Changes to a helical minibinder against an Hpt domain-containing protein

The starting design was a 67-residue minibinder with two helices, both lying against a largely helical surface of its target, an Hpt domain-containing protein from Paracoccaceae. All structures and outcomes described here were computed predictions, and none was tested by experiment.

Target sequence: MGLDAFQEVVDLFFIEVEEALEALMHGPGLEAQLHFLKGAALNLGFTEFAALCQSGETMAAAGRPREVRLHLIRAAYGTARDHFLAEWEWRLAA

Starting design: SETIAEKLRRLFREQREAAAEIAELAERRANDPDSPEIEAEIRENKRRYRELEQEFAEALEILKEQQ

Predicted starting complex, target first:
């Protein structure tokens, strides 16, 4: 009952975040892209992913968007998602 | 009358809308870099986004407790 609603919210987040990660690029929109990703990360408690997004947002805002290491941000998301899904499967098995 | 799941979806949609506004303002800033009005609008949208983050986190804890 509540599991179905929670699953729907989580699925929405993964779709939206993965679309945003695919669209990441160095350029004038990078600050806004990373701000969105940071907030989505915090919504699910992906704190390491959020910290990289925050660092990148700060760097882009300071006029240094080309210094943001996008591959590390994408990798941090993948790690966080894998851990989240493994933990969730454990919770559903209980 | 809004369920917790409906509230979470609404808050996330509002976050997307605030982020979209920040993206539009950032494009305008690139074309008008000395506008204090544009900077103020970006700051306001970022503040709104942070408020939505906190509301989302509180609602999510409630939903998790229903598990």
């Amino acid at each position: 009952m509540g599991l179905d609603a929670f699953q729907e919210v989580v699925d929405l987040f993964f779709i939206e975040v993965e679309e945003a990660l695919e669209a990441l690029m160095h350029g004038p929109g990078l600050e806004a892209q990373l701000h969105f990703l940071k907030g989505a990360a915090l919504n699910l408690g992906f704190t390491e992913f959020a910290a990289l997004c925050q660092s990148g947002e700060t760097m882009a805002a300071a006029g240094r968007p080309r210094e943001v290491r996008l591959h590390l941000i994408r990798a941090a998301y993948g790690t966080a998602r894998d851990h989240f899904l493994a933990e969730w499967e454990w919770r559903l098995a209980a | 009358s809004e369920t917790i799941a409906e509230k979470l979806r609404r808050l996330f949609r509002e976050q997307r809308e605030a982020a979209a506004e920040i993206a539009e303002l950032a494009e305008r800033r690139a074309n008008d870099p000395d506008s204090p009005e544009i900077e103020a609008e970006i700051r306001e949208n970022k503040r709104r986004y942070r408020e939505l983050e906190q509301e989302f986190a509180e609602a999510l804890e409630i939903l998790k407790e229903q598990q």

On the binder's first helix, Phe12 sat among the target's Leu12, Phe13, Glu16, Phe36 and Ala40. Binder Arg9, Arg16 and Arg29 formed salt bridges with target Glu8, Glu16 and Glu31, respectively, while binder Leu8 rested on target Val9 and binder Ala19 on target Phe36. From the second helix, Tyr49 lay against the target's His35, Phe36 and Gly39, Phe56 against its Asn43, and Leu60 and Leu63 against its Phe6. Each round altered the best design so far, and only improvements were carried forward.

1. Changing binder Phe12 to Ala, in the first helix, was predicted to be harmful. The phenyl ring had touched the target's Leu12, Phe13, Glu16, Phe36 and Ala40, and without it the binder could not be placed with confidence. A methyl group probably left this largely nonpolar patch unfilled.

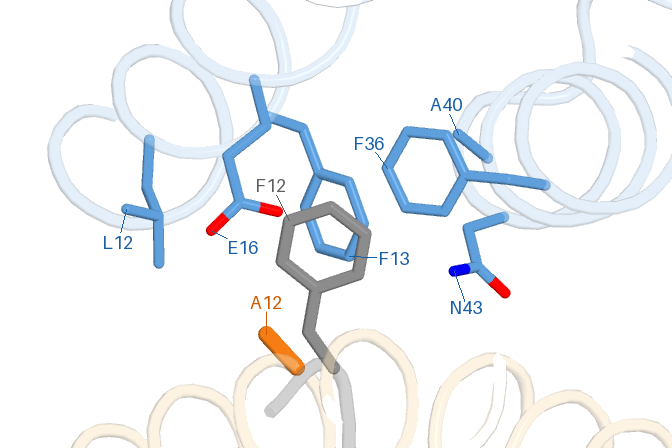
Binder Phe12 to Ala, with the old side chain in gray, the new one in orange, and target residues including Leu12, Phe13 and Phe36 in blue. In every panel, a dashed line is a polar contact in that particular model; some don't hold up in repeat predictions, and the text doesn't count them.

2. With binder Glu27 to Tyr, late in the first helix, predicted affinity rose sharply, and the change was kept. The glutamate had no steady partner, whereas the tyrosine lay against Pro28 in a target loop. Aromatic faces pair well with proline rings, which may explain the gain. The binder also shifted: its Arg13 gained a salt bridge to target Glu16, its Gln15 traded a hydrogen bond with target Asn43 for contact with target Phe36, and its Arg29 lost the bridge to target Glu31.

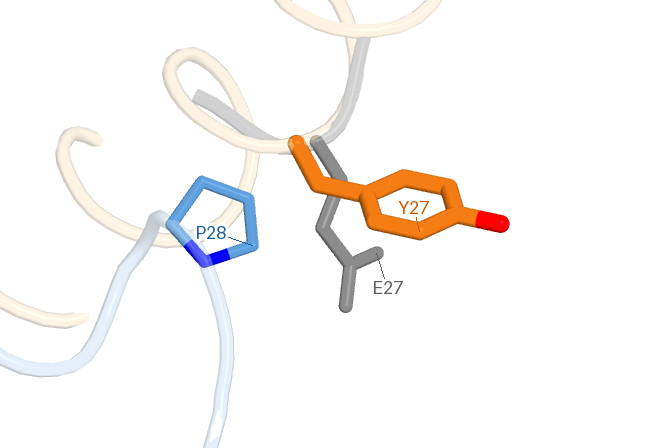
Binder Glu27 to Tyr beside target Pro28, with the old binder laid onto the new pose.

3. Binder Arg16 to Asn, midway along the first helix, was expected to give a much weaker binder. Arginine had stretched along the target's Glu16, Glu19 and Phe36, pairing its charge with Glu16. The variant had no reliable placement, perhaps because short, neutral asparagine supplied neither the reach nor the charge.

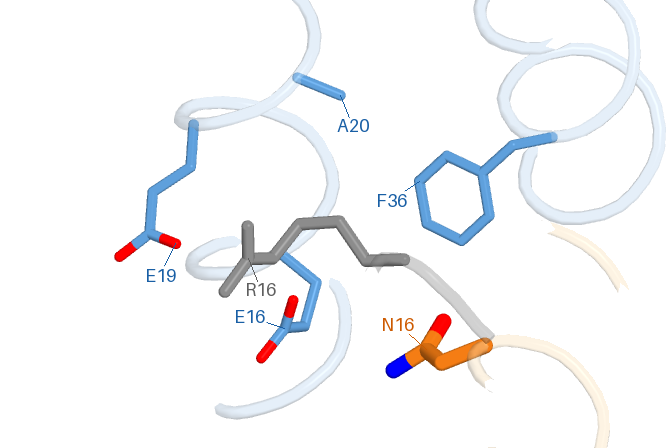
Binder Arg16 to Asn near target Glu16, Glu19, Ala20 and Phe36.

4. This round changed binder Ala23 to Glu in the first helix, and predicted affinity fell. Alanine had sat against target Gly29, while glutamate met target Ala32 in a shifted pose. Binder Gln15 regained its hydrogen bond to target Asn43, but binder Arg13 lost its salt bridge to target Glu16. The larger, charged side chain may have been hard to accommodate so close to the target.

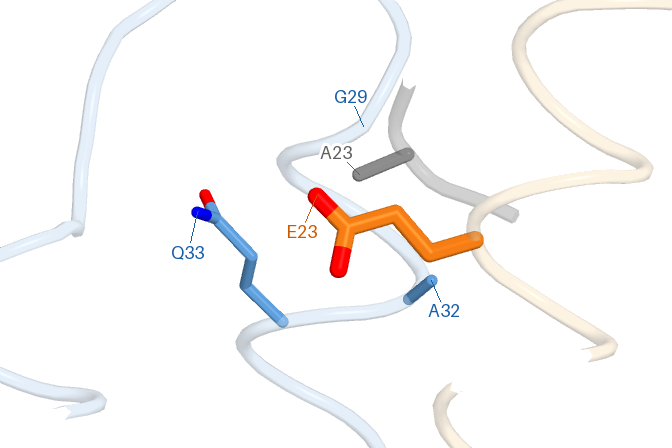
Binder Ala23 to Glu beside target Gly29, Ala32 and Gln33.

5. Binder Leu8 to Tyr, early in the first helix, was predicted to be very harmful. Leucine had made a nonpolar contact with target Val9, and no dependable arrangement of the complex emerged with tyrosine. The rigid ring was probably too bulky for the space.

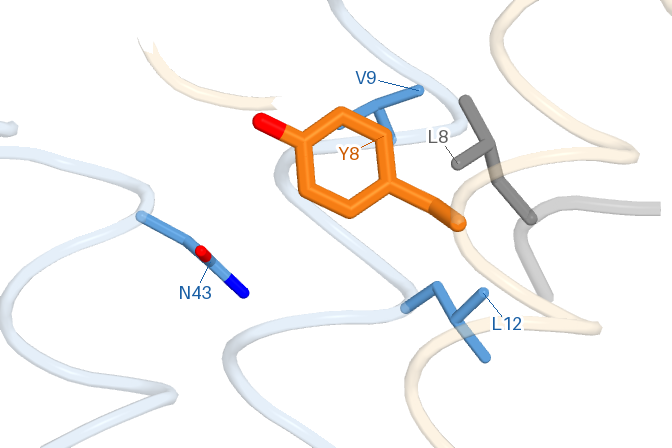
Binder Leu8 to Tyr with target Val9, Leu12 and Asn43.

6. On changing Ile4 to Leu, near the binder's amino terminus, predicted affinity fell steeply. Isoleucine had held no lasting contact with the target, yet the variant's position became uncertain. The contacts did not explain so large an effect from so similar a side chain.

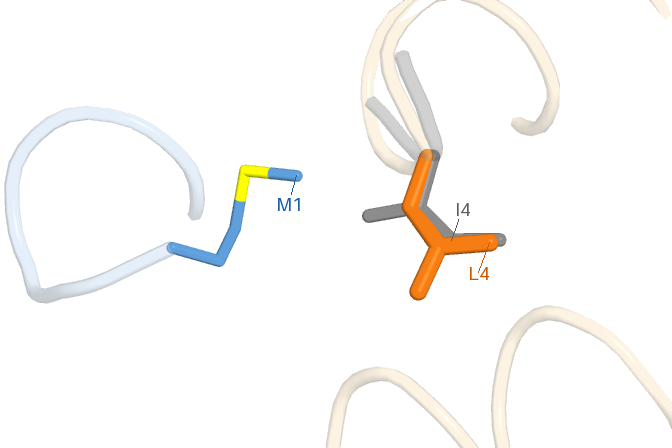
Binder Ile4 to Leu near target Met1, with the variant laid onto the earlier design's pose.

7. The design carrying Phe56 to Pro, in its second helix, was expected to be a far weaker binder. Phenylalanine had rested on the target's Phe13 and Asn43, whereas proline only grazed Asn43. Proline also lacks the backbone hydrogen that a helix needs, so lost packing and a disturbed helix may both have contributed. A new hydrogen bond from binder Gln67 to the backbone of target Gly2 did not compensate.

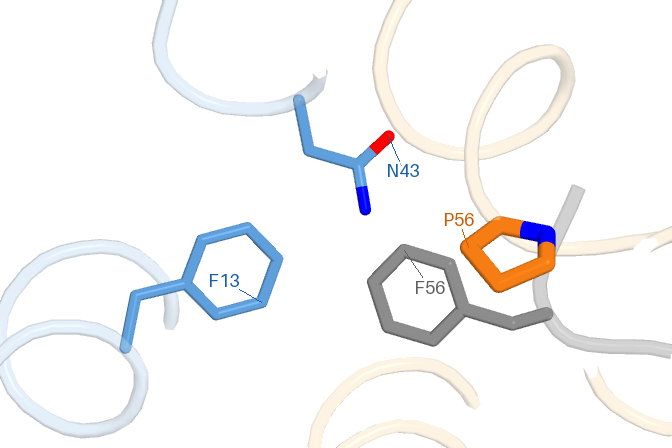
Binder Phe56 to Pro beside target Phe13 and Asn43.

8. Changing binder Leu8 to Gln was predicted to be strongly harmful. Glutamine did not maintain leucine's contact with target Val9, and the salt bridge between binder Arg13 and target Glu16 also disappeared. Since the two side chains are similar in size, the likely difficulty was a polar amide facing a nonpolar valine.

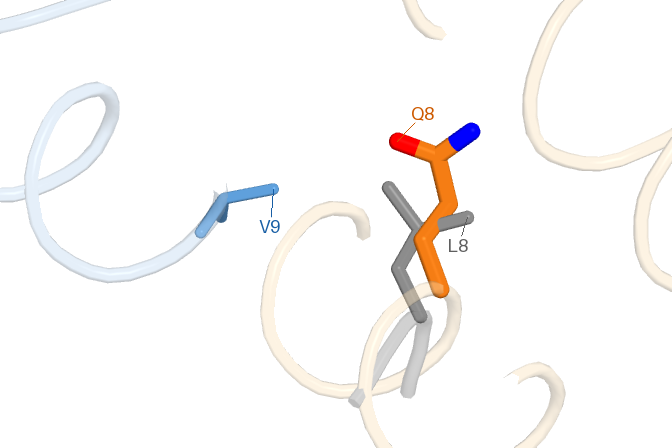
Binder Leu8 to Gln next to target Val9.

9. Two binder changes came together, Arg9 to Lys in the first helix and Phe56 to Trp in the second, and predicted affinity fell greatly. The arginine had lain on target Leu12 and the phenylalanine on target Phe13 and Asn43, but the variant could not be positioned reliably. The larger tryptophan may have crowded the interface, although neither change was tried alone.

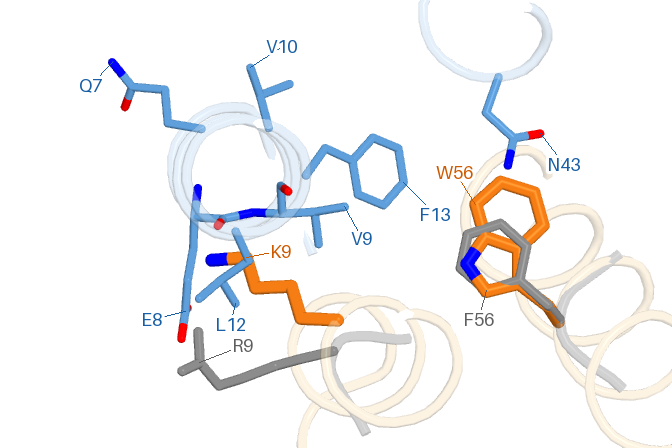
Binder Arg9 to Lys and Phe56 to Trp near target residues including Glu8, Leu12, Phe13 and Asn43, with the variant laid onto the earlier design's pose.

10. Binder Arg9 to Met was predicted to be harmless but no real improvement, so arginine stayed. Methionine preserved the contact with target Leu12 and added one with target Val9. This suggested that, in this pose, the length and nonpolar stem of the side chain mattered more than its charge.

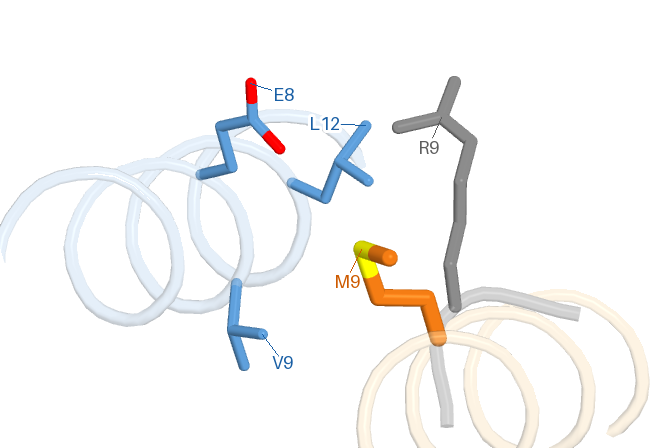
Binder Arg9 to Met with target Glu8, Val9 and Leu12.

11. Binder Arg16 to Tyr, combined with Tyr49 to Asp in the second helix, was expected to yield a weaker binder. The new tyrosine still touched target Glu16 and Phe36 but could form no salt bridge. The aspartate hydrogen-bonded to target His35 while giving up the old ring's contact with target Phe36. The pose moved, and binder Arg13 also parted from target Glu16. Lost charge pairing was a plausible cause, but the effects of the two changes could not be separated.

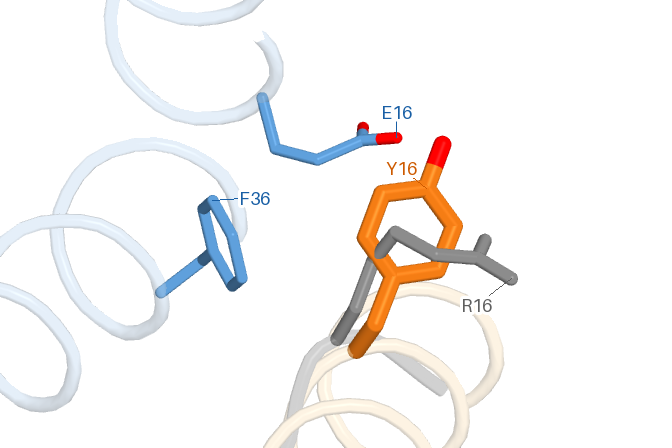
Binder Arg16 to Tyr beside target Glu16 and Phe36, with the old binder laid onto the new pose.

12. After Gln66 to Gly, at the end of the binder's second helix, predicted affinity was about the same, and the change was not kept. Glutamine had only brushed target Met1, and glycine had no steady partner, so this side chain seemed to contribute little. Elsewhere, binder Tyr27 gained a hydrogen bond to the backbone of target His26, and binder Arg13 lost its bridge to target Glu16.

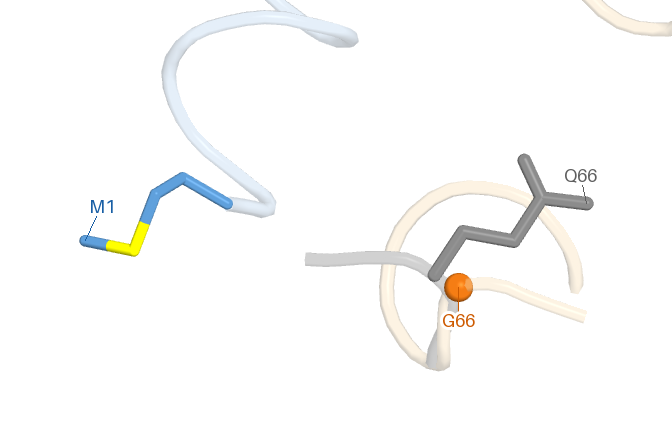
Binder Gln66 to Gly near target Met1.

13. Binder Ala20 to Asp, in the first helix, was predicted to be helpful, and it joined Tyr27 in the best design so far. Neither side chain touched the target consistently, and the only difference elsewhere was that binder Arg13 no longer lay against target Glu16. The contacts left the gain unexplained.

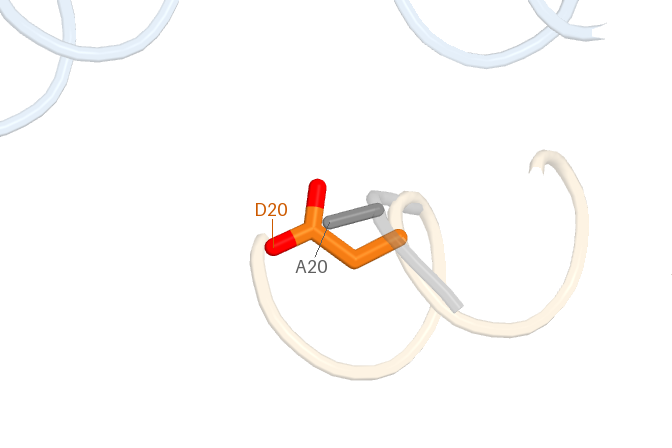
Binder Ala20 to Asp, with no target residue close enough to be drawn.

14. With binder Glu53 to Asp in the second helix and Gln67 to Leu at the carboxyl terminus, predicted affinity rose, and both were kept. The shorter acid lost a hydrogen bond to target His35. Where glutamine had scarcely reached target Gly2, leucine settled against the target's Gly2, Leu3 and Phe6. Binder Ala19 also gained contact with target Phe36, and binder Asp20 a hydrogen bond to target Gln33. The nonpolar packing at the terminus was a reasonable explanation, but the gain could be credited only to the pair.

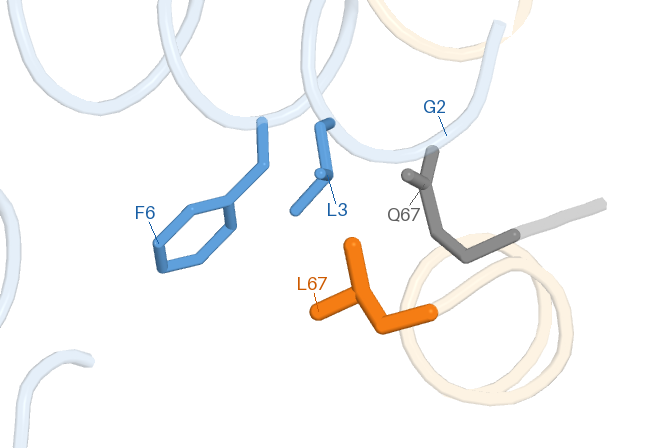
Binder Gln67 to Leu with target Gly2, Leu3 and Phe6.

15. The design with Phe12 to Leu was expected to be a much weaker binder. Leucine still reached the target's Phe13, Glu16 and Phe36, but not its Leu12 or Ala40. Binder Arg9 lost a hydrogen bond to the backbone of target Glu8, though binder Arg13 gained a salt bridge to target Glu16. Nonpolar character alone seemed insufficient without the breadth of the ring.

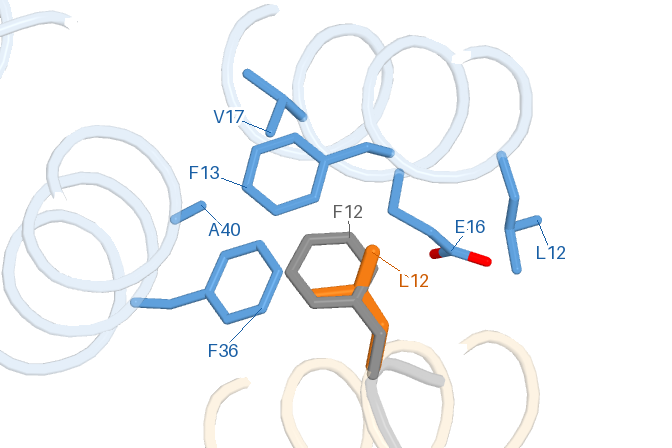
Binder Phe12 to Leu among target Leu12, Phe13, Glu16, Val17, Phe36 and Ala40.

16. This round changed binder Ala19 to Gly in the first helix, and predicted affinity fell sharply. The methyl group had rested on target Phe36, whereas glycine made only glancing contact with target Ala32. The hydrogen bond from binder Asp20 to target Gln33 was among the other losses. Glycine probably left a small gap and made the helix more flexible.

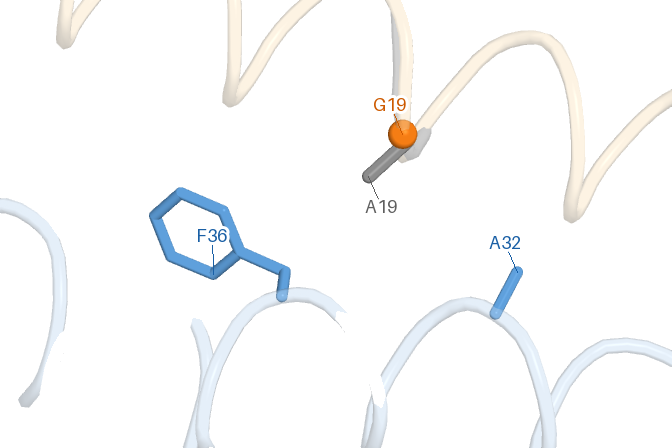
Binder Ala19 to Gly beside target Ala32 and Phe36.

17. Binder Arg16 to Met was predicted to be very harmful. By this stage the arginine formed salt bridges with the target's Glu16 and Glu19, hydrogen-bonded to the backbone of that Glu16, and touched target Ala20 and Phe36. With methionine, no trustworthy placement was found. Methionine offers much of arginine's length, so the missing charge and hydrogen bonding were the likely cause.

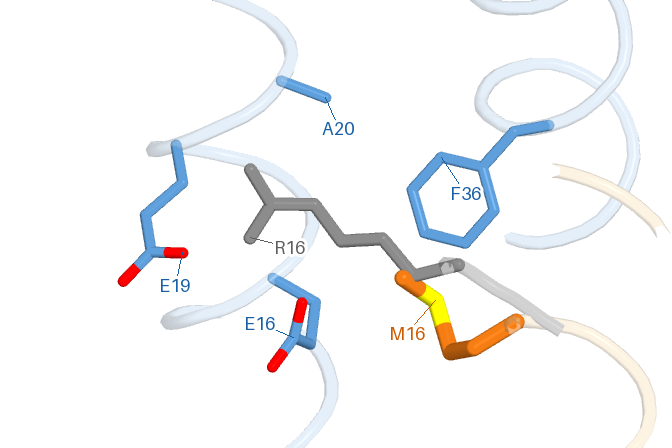
Binder Arg16 to Met near target Glu16, Glu19, Ala20 and Phe36.

18. Changing binder Phe12 to Tyr was expected to produce a far weaker binder. Phenylalanine had fitted among the target's Leu12, Phe13, Glu16, Phe36 and Ala40, and one added hydroxyl left the binder's position unresolved. The site may have had neither room nor a suitable partner for that group. Together with alanine and leucine, this pointed to a close fit for an unsubstituted phenyl ring.

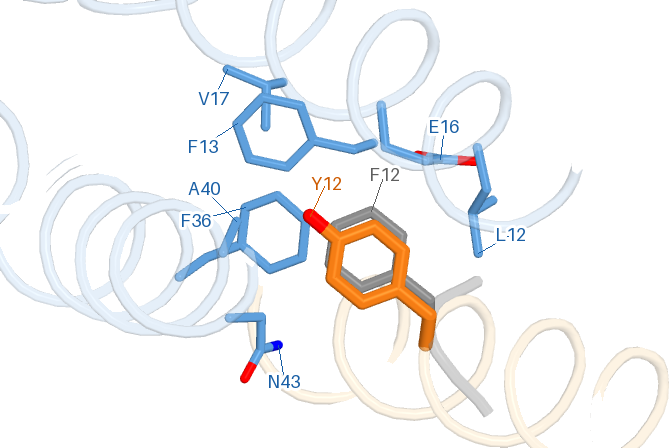
Binder Phe12 to Tyr among target residues including Leu12, Phe13, Glu16, Phe36 and Ala40.

19. Binder Leu8 to Ala was predicted to be helpful and was kept. Alanine still touched target Val9, and binder Phe56 and Leu63 now reached that valine too, leaving target Phe13 and Phe6, respectively. Binder Leu60 gained contact with target Phe6, while binder Leu67 lost target Gly2. A small nonpolar side chain apparently let the second helix close around the valine, a reading consistent with the earlier losses from bulky tyrosine and polar glutamine.

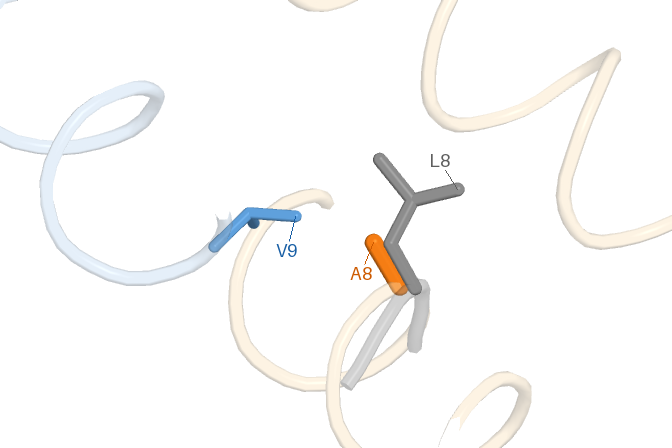
Binder Leu8 to Ala next to target Val9.

The best design overall carried Leu8 to Ala, Ala20 to Asp, Glu27 to Tyr, Glu53 to Asp and Gln67 to Leu. It was expected to be a much stronger binder than the starting design, and its interface was predicted with confidence.

Final design: SETIAEKARRLFREQREAADEIAELAYRRANDPDSPEIEAEIRENKRRYRELDQEFAEALEILKEQL

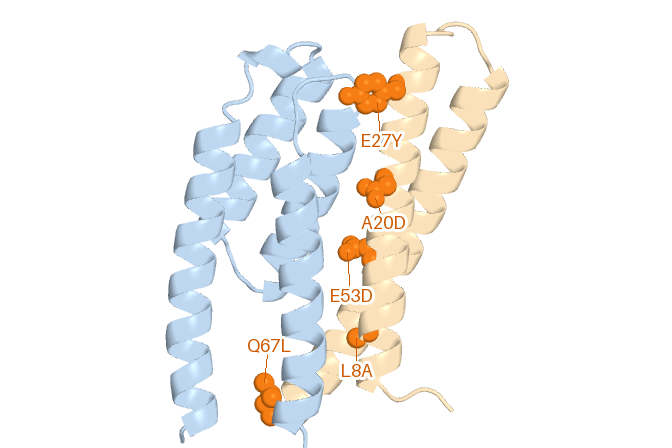
The whole final complex, with the target in pale blue, the binder in pale orange and the side chains that differ from the start as orange spheres.

For this target, the predictions favored a core built on the binder's first helix. That meant phenylalanine at position 12 for the patch around target Phe13 and Phe36, arginine at 16 for target Glu16 and Glu19, and alanine at 19 against target Phe36. Every variant that replaced one of these had lower predicted affinity. Alanine was also preferred at binder position 8, facing target Val9, and did better than glutamate at 23, facing target Gly29.

Around that core, the predictions favored tyrosine at binder position 27 against target Pro28 and retaining phenylalanine at 56 beside target Asn43. Leucine at binder position 67, over target Leu3 and Phe6, was favored in company with aspartate at 53. Aspartate at binder position 20 helped for unclear reasons, while 9 tolerated methionine and 66 tolerated glycine. The binder changes to avoid, on these predictions, were a smaller or hydroxylated side chain at 12, loss of the positive charge at 16, a bulky or polar group at 8, the helix-weakening residues glycine at 19 and proline at 56, and the seemingly mild Ile4 to Leu.